The target is a LysR family transcriptional regulator from Gammaproteobacteria: MDLRRFITLKTVVEEGSFLRASQKLCCTQSTVTFHIQQLEQEFSVQLFEKIGRRMCLTREGKKLLPHIYELTRVMDTLREAAKKESDPDGELRVVSGETLSLIHIGRCRRLEYSVD

The starting binder is a 68-residue helical miniprotein: QSLAERFSDALEDAFNNGDREGFNEAYDKFQRALRRARRRARSPEERERLDDAEDSLFAAEFFFRRSQ

The two are predicted to dock like this:
Amino acid sequence: MDLRRFITLKTVVEEGSFLRASQKLCCTQSTVTFHIQQLEQEFSVQLFEKIGRRMCLTREGKKLLPHIYELTRVMDTLREAAKKESDPDGELRVVSGETLSLIHIGRCRRLEYSVD
Amino acid sequence: QSLAERFSDALEDAFNNGDREGFNEAYDKFQRALRRARRRARSPEERERLDDAEDSLFAAEFFFRRSQ
């Protein structure tokens, strides 16, 4: 199971935009949509739906989202634990300052896009 | 009529009719028009409108591929 696809999904939800997600992930738009399609296929669900001209998270997508956040949080915890074990003298390590002071999904921006 | 409105109708018509060639043609024209408009954009507001239009283009492609 490729965790990258979950990071992609999380980023799309946070940005409210495929375009901004691709820019943030430094990948192509095709890579973003491919990752989402593979997740939809793997779980046999639709994660996004079109309502009018808007792209919205489905009920299944909303149901999965907390679990995706927990998965990525556990991965961060694993990385932090590995650093402490392998870096007894490493004082030049990058500080684990969380850049995401807010974990809010980009739903507010999504509403702005859909109210044309 | 905005750029997004012009191409949104063509993409939607091709989508509703299952017209893959028509969709691809409209998609490519929209993408080229976006690239030209970005080169001429002079303000943050213009760039934001073009970002919104491009995001609509990506979303249209995503839903079209799902319907295939």
């Amino acid at each position: 199971m490729d965790l990258r696809r979950f990071i992609t999904l999380k980023t799309v939800v946070e940005e409210g935009s495929f375009l901004r997600a691709s820019q943030k992930l430094c990948c192509t738009q095709s890579t973003v949509t491919f990752h989402i399609q593979q997740l939809e296929q793997e779980f046999s669900v639709q994660l996004f739906e079109k309502i009018g001209r808007r792209m919205c998270l489905t009920r299944e997508g909303k149901k999965l989202l907390p679990h995706i956040y927990e998965l990525t949080r556990v991965m961060d915890t694993l990385r932090e634990a590995a650093k402490k074990e392998s870096d007894p003298d490493g004082e030049l390590r990058v500080v684990s300052g969380e850049t995401l002071s807010l974990i809010h999904i980009g739903r507010c921006r999504r509403l702005e896009y859909s109210v044309d | 009529q905005s750029l997004a409105e012009r191409f949104s109708d063509a993409l939607e018509d091709a989508f509703n009719n299952g017209d893959r060639e028509g969709f691809n043609e409209a998609y490519d024209k929209f993408q080229r028009a976006l690239r030209r408009a970005r080169r001429r954009a002079r303000s943050p507001e213009e760039r934001e409108r073009l970002d919104d239009a491009e995001d609509s283009l990506f979303a249209a492609e995503f839903f079209f591929r799902r319907s295939q």

The target site includes a helical face bearing Phe18, Leu19, Gln29, Thr33, Ile36, Gln37 and Glu40, with Ser17 in an adjoining loop. Alongside run strands and loops carrying Gln46, Phe48, Glu49, Lys50, Arg53 and Met55.

Every structure and outcome here is a computer prediction, untested at the bench. Each trial edits the working design, meaning the best binder so far, and is compared with it. We begin with the starting binder, which has no reliable modelled position on the target.

## Trial 1

The binder's Asp52 and Ala59, both in helix 3, have no contacts we can trust yet. Does the D52S+A59M variant hold onto the target as well as the start?

Yes, the prediction is about the same. Removing a charge and adding a flexible, greasy side chain leaves the binder's position unresolved, and neither edit is kept.

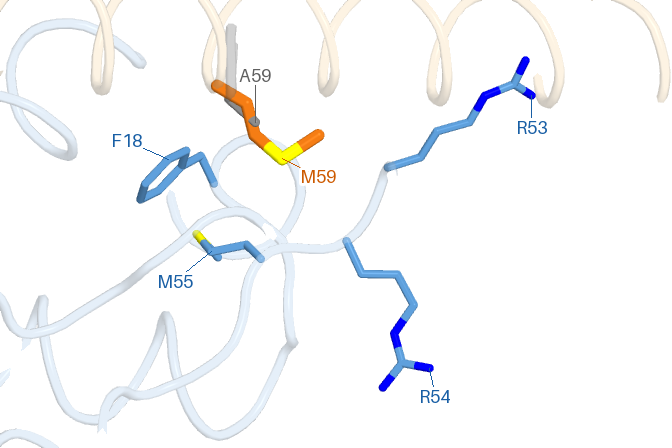
A59M near target Phe18, Arg53, Arg54 and Met55, with the old side chain in gray, the new one in orange and target residues in blue. Here and below, any dashes link polar atoms that lie close in one sampled model; the text follows the consensus of the predictions, so the two can differ.

## Trial 2

E54Q+R65N neutralizes two charged residues in helix 3, again with no known contacts. Should we worry about binding?

No, it is predicted to improve, and this becomes the working design. The binder now settles into place, with Gln54 against target Leu19 and Asn65 making no lasting contact. A neutral amide may sit more comfortably beside leucine, but either edit could be responsible.

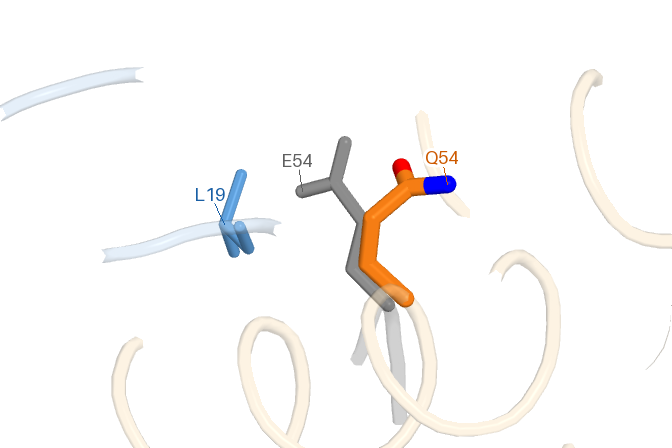
E54Q beside target Leu19.

## Trial 3

The binder's Glu45 has no stable partner. Its Asp55 nestles against target Ser17 and Leu19, hydrogen bonding to Ser17 and the backbone of Phe18 and Leu19. Is binding preserved, improved or reduced following E45A+D55E?

Sharply reduced, in the prediction, with no dependable placement left. The longer glutamate may not fit these particular surroundings, or losing Glu45 may matter indirectly.

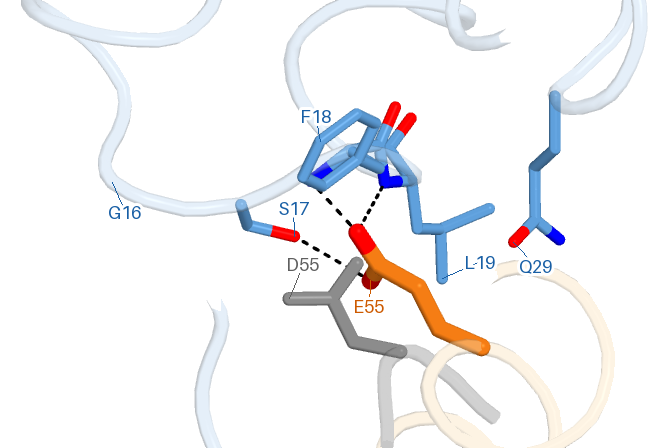
D55E with target Ser17, Phe18 and Leu19.

## Trial 4

S8P+D51I+D55L replaces the binder's Ser8, which grazes target Arg53, Asp51, which rests on target Leu19, and the hydrogen-bonding Asp55. Does the variant hold on as well as before?

No, its predicted grip is far weaker and its position uncertain. Leucine's side chain cannot accept hydrogen bonds, and proline tends to disrupt helices, so there is more than one plausible cause.

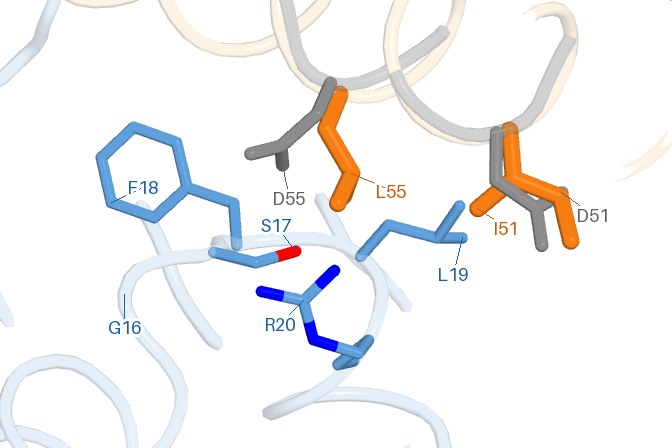
D55L and D51I, overlaid on the earlier pose, near target Ser17, Phe18, Leu19 and Arg20.

## Trial 5

The binder's Ser56 makes no consistent contact, while Ala59 touches target Phe18. Is S56H+A59V cause for concern?

No, it should enhance binding, according to the model, and both edits are carried forward. His56 lies against target Arg53, and Val59 reaches target Met55 as well as Phe18. Modestly larger side chains probably fill spare room, though their contributions cannot be separated.

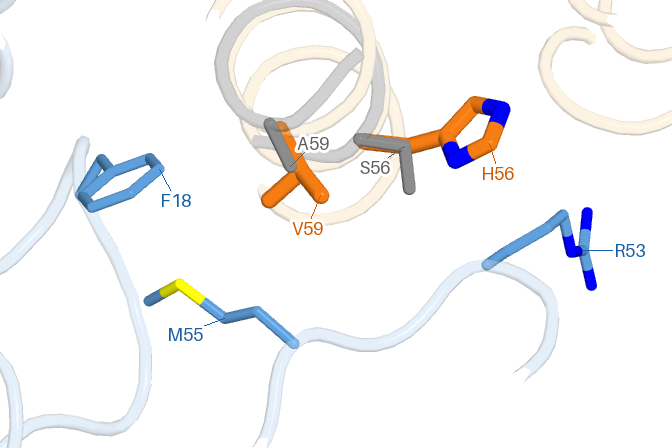
A59V and S56H with target Phe18, Arg53 and Met55.

## Trial 6

The binder's Glu5 brushes target Arg53, Glu12 has no firm contact, and Asn65 skims target Gln37. Does E5Q+E12M+N65R preserve, improve or reduce binding?

It greatly reduces predicted binding, leaving no trustworthy pose. Such faint contacts hardly explain that. Charge might, since the binder loses two acids and regains an arginine while facing the target's positive Lys50 and Arg53.

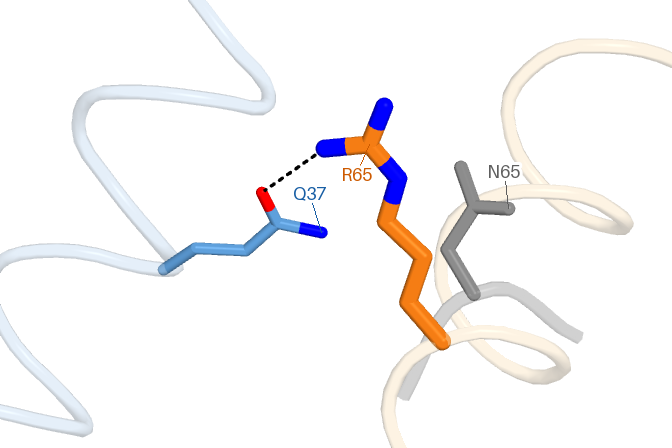
N65R beside target Gln37.

## Trial 7

The binder's Arg66 forms a salt bridge with target Glu40, leans on Gln46, and hydrogen bonds to both Gln46 and the Phe48 backbone. Does the R66F variant keep its hold?

No, it is predicted to hold far less well, and the model can no longer place it reliably. This edit stands alone, so the cause is clear even if the mechanism is not: a bulky, nonpolar ring probably suits this polar spot badly.

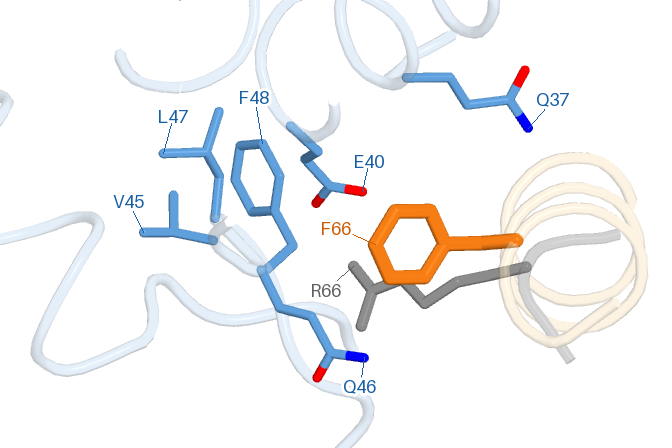
R66F, overlaid on the earlier pose, near target Glu40, Gln46 and Phe48.

## Trial 8

D55S+F58I+F62A changes the binder's hydrogen-bonding Asp55 and two rings. Phe58 covers target Phe18, Leu19 and Gln29, while Phe62 meets target Phe18, Thr33, Ile36 and Gln37. Should we fear for binding?

Yes, it is predicted to worsen greatly, and the pose becomes uncertain. Serine may be too short to reach aspartate's partners, and alanine would leave much of Phe62's space empty. No single edit can be blamed.

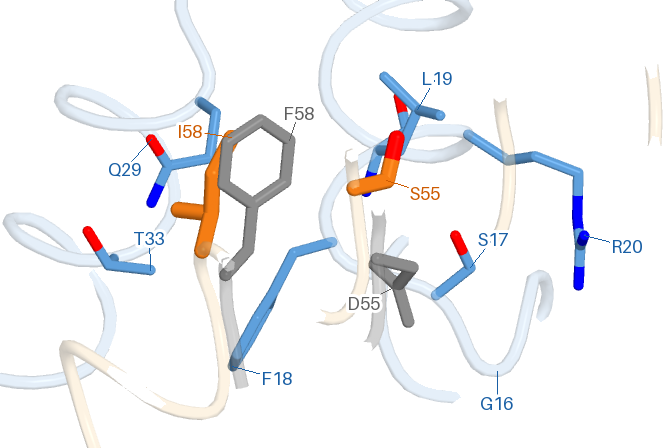
D55S and F58I, overlaid on the earlier pose, near target Ser17, Phe18, Leu19 and Gln29.

## Trial 9

F58Q+F62Y+F63N alters the same two rings and the binder's Phe63, which lies across target Phe48, Glu49, Lys50 and Met55. Is binding preserved, improved or reduced?

Heavily reduced, the model predicts, with no convincing docked position. Each edit adds a polar group, and burying these against a largely greasy surface is likely to be costly.

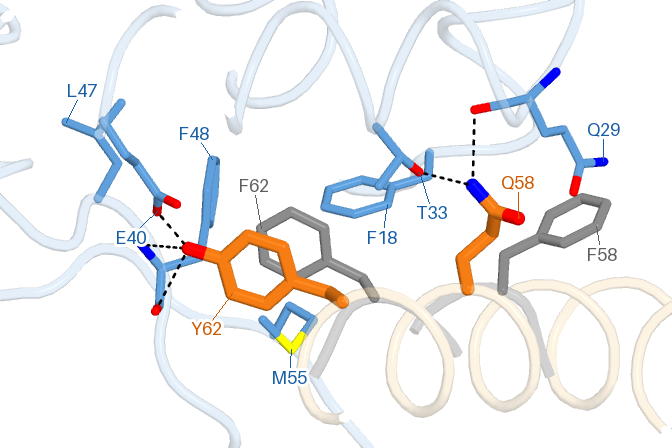
F62Y and F58Q near target Phe18, Gln29, Thr33 and Phe48.

## Trial 10

E12Q+D51N+F62L changes the binder's unpartnered Glu12, Asp51 beside target Leu19, and Phe62 between target Phe18 and Ile36. Does this variant hold on as well as the working design?

No, predicted binding falls steeply and the placement is unreliable. Leucine is hydrophobic but may not fill the space as a flat ring does. The loss of two negative charges could also contribute.

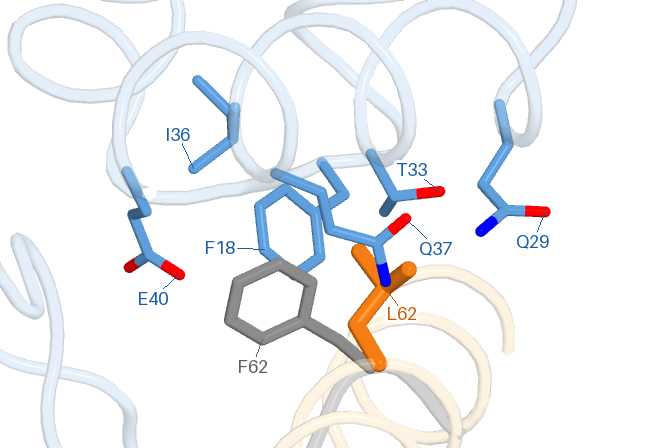
F62L, overlaid on the earlier pose, near target Phe18, Thr33, Ile36 and Gln37.

## Trial 11

The binder's Ser8, in helix 1, only grazes target Arg53. Need we worry about S8G?

No, binding is predicted to strengthen, and Gly8 joins the working design. Glycine also makes only glancing contact, but its neighbors engage: Asp9 gains a salt bridge to target Arg53, Glu12 rests against that arginine, and Phe15 meets target Lys50. Removing the side chain may let helix 1 settle closer.

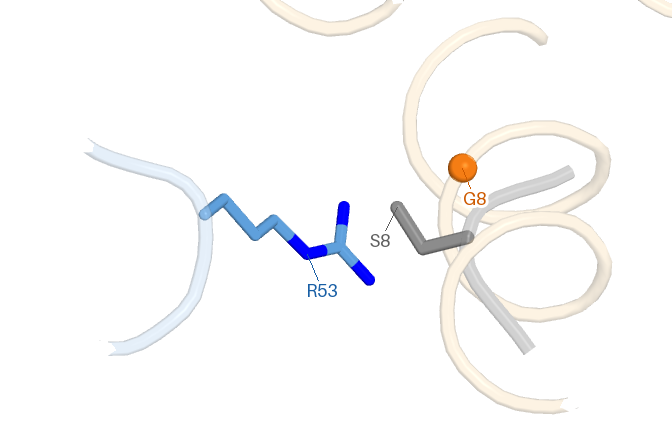
S8G beside target Arg53.

## Trial 12

The binder's Phe15 touches target Lys50, Asp55 hydrogen bonds to target Ser17 and the nearby backbone, and Phe58 covers target Phe18, Leu19 and Gln29. Does F15Y+D55E+F58I preserve, improve or reduce binding?

It improves predicted binding, and all three edits stay. Tyr15 and Ile58 keep their predecessors' partners, while Glu55 retains the hydrogen bonds and adds packing against target Phe18. Binder Glu12 slips off target Arg53, and binder Asp52 loses a salt bridge to target Arg20.

D55E and F58I each appeared earlier in variants that fared badly, so context matters. Perhaps the smaller isoleucine makes room for the longer glutamate.

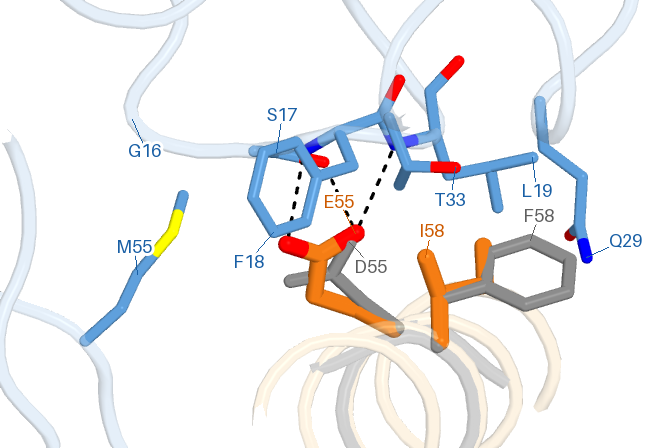
D55E and F58I with target Ser17, Phe18, Leu19 and Gln29.

## Trial 13

Neither Gln31 in the binder's helix 2 nor Arg47 in helix 3 keeps contact with the target. Does the Q31R+R47L variant hold on as before?

Yes, about as well in the prediction. The new residues also stay clear of the interface, which probably explains the tie. The working design is unchanged.

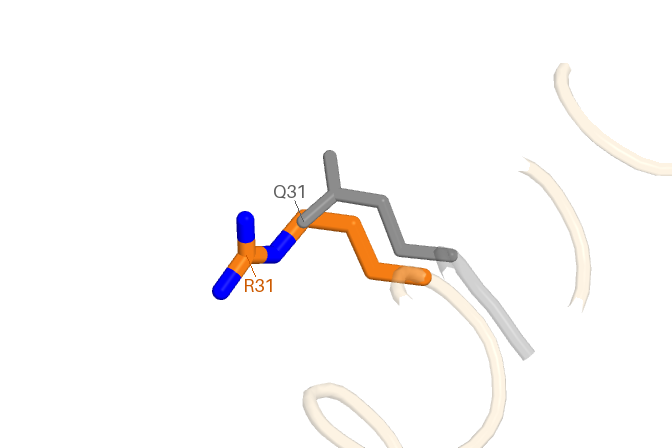
Q31R, with no target residue close enough to draw.

## Trial 14

The binder's Ala4 brushes target Arg53, Asp51 rests on target Leu19, and Arg66 engages target Glu40, Gln46 and Phe48. Could A4S+D51L+R66S wreck binding?

No, it seems to leave predicted binding about level, and the edits are not adopted. Ser66 gives up arginine's contacts, but Ser4 hydrogen bonds to target Arg53 and Leu51 stays against Leu19. Binder Glu48 and Asp52 gain salt bridges to target Arg20, and Glu12 returns to target Arg53. Meanwhile, binder Asp9 and Val59 lose target Arg53 and Met55, respectively.

Gains may offset losses. Arg66 is evidently replaceable here, suggesting that R66F suffered partly from the ring itself.

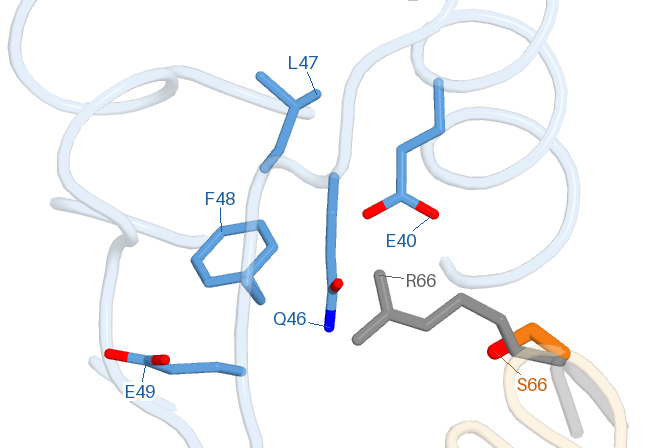
R66S near target Glu40, Gln46 and Phe48.

## Trial 15

The binder's Tyr15 lies on target Lys50, and Val59 sits against target Phe18 and Met55. Is binding preserved, improved or reduced following Y15F+V59F?

Much reduced, by prediction. Phe59 keeps valine's partners and adds target Arg54, but binder Phe62 loses target Phe18 and binder Phe63 loses target Phe48. Helix 1 also lets go of target Lys50 and Arg53.

Despite new contacts elsewhere, including binder Gln54 with target Gln29, the ring at 59 appears to crowd its neighbors out of place. It is the likelier culprit, since an earlier working design accommodated Phe15.

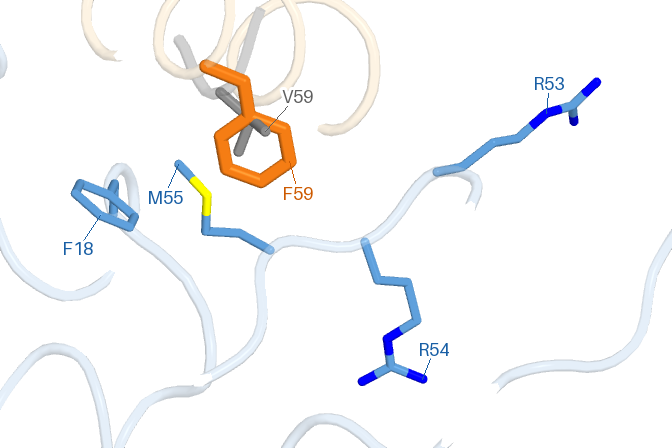
V59F with target Phe18, Arg53, Arg54 and Met55.

## Trial 16

I58F+V59M+F62Q replaces three binder residues that surround target Phe18 and also reach its neighbors, including Leu19, Met55 and Ile36. Does the variant still hold on as well?

No, its modelled hold is far poorer, with no settled position. Extra bulk at 58 and 59 may crowd the interface, while glutamine at 62 removes a large hydrophobic surface.

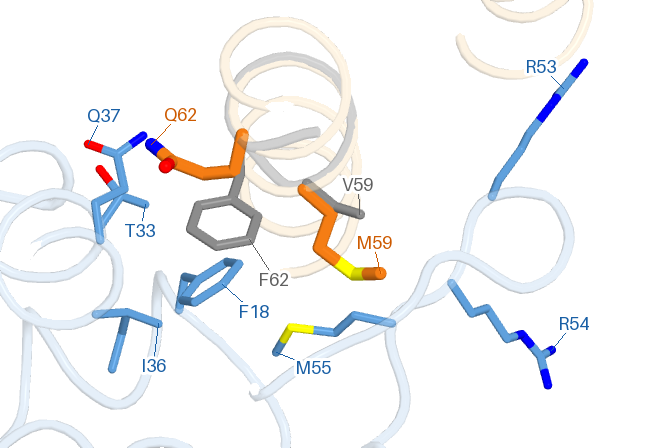
F62Q and V59M, overlaid on the earlier pose, near target Phe18, Thr33, Ile36 and Met55.

## Trial 17

The binder's Asp9 pairs with target Arg53, Phe63 spans target Phe48, Glu49, Lys50 and Met55, and Asn65 skims target Gln37. Should D9Q+F63Q+N65L worry us?

Yes, binding is predicted to worsen. Gln9 loses the salt bridge, Gln63 retains only target Lys50, and Leu65 remains marginal. Binder Tyr15 also leaves that lysine. New contacts from binder Gln54 and Val59 to target Gln29 and Lys50, respectively, apparently cannot make up for the missing ring and charge pair.

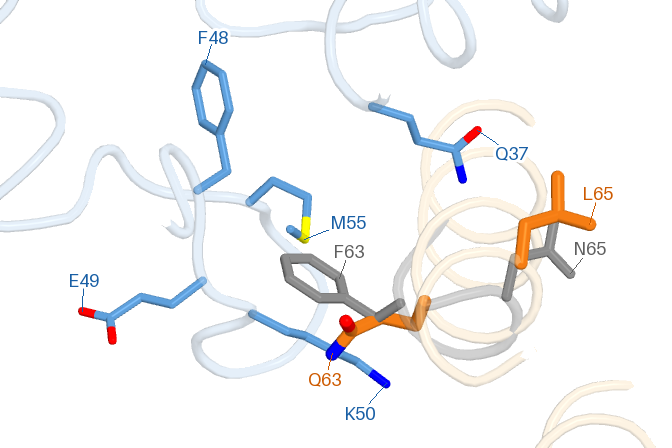
F63Q and N65L near target Gln37, Phe48, Glu49, Lys50 and Met55.

## Trial 18

The binder's Asp28 and Leu57 have no regular target partners, and Glu61 just brushes target Gln29. Does D28N+L57A+E61Q preserve, improve or reduce binding?

It improves the prediction, and the edits are kept. None of the new residues makes lasting contact, although binder Glu12 again rests on target Arg53. The contacts offer little explanation, so the benefit may be indirect.

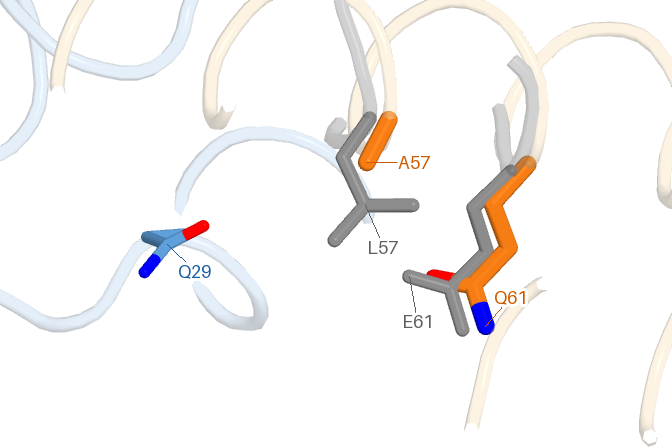
E61Q and L57A, with target Gln29.

## What the target wants

The variant from trial 18 is the best overall, with a confidently modelled interface and far better predicted binding than the start: QSLAERFGDALEDAYNNGDREGFNEAYNKFQRALRRARRRARSPEERERLDDAQEHAIVAQFFFNRSQ

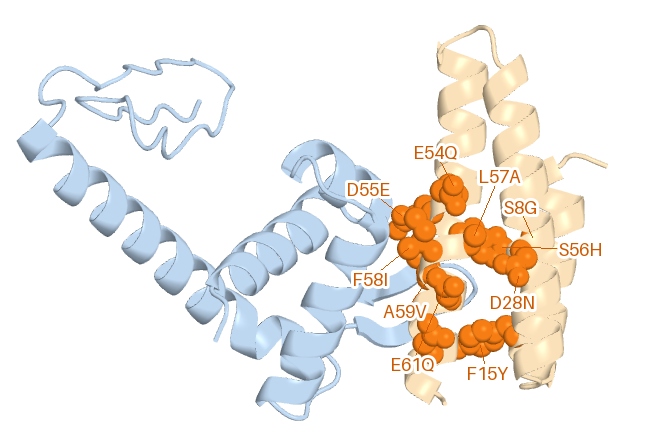
The final complex, with the target in pale blue, the binder in pale orange and side chains that differ from the start as orange spheres.

The predictions favor a hydrophobic face on binder helix 3. Ile58, Val59 and Phe62 surround target Phe18, while Phe63 covers target Phe48 and Met55. Compact valine suits 59, and phenylalanine looks best at 62 and 63, although those rings were only ever replaced alongside other edits.

Polar contacts frame this core. Binder position 55 favors an acid that accepts hydrogen bonds from target Ser17 and the Phe18 and Leu19 backbone, with glutamate working alongside Ile58. Binder Asp51 and Gln54 flank target Leu19, and binder Arg66 makes a salt bridge to target Glu40 that appears replaceable.

On helix 1, the predictions favor glycine at 8 and acids at 9 and 12 to pair with target Arg53 and Lys50. The binder's His56 and Tyr15 rest against those same positive side chains.

They argue against large rings at binder positions 59 and 66, small or polar replacements at 62 and 63, losing the acid at 55, and stripping negative charge from helix 1.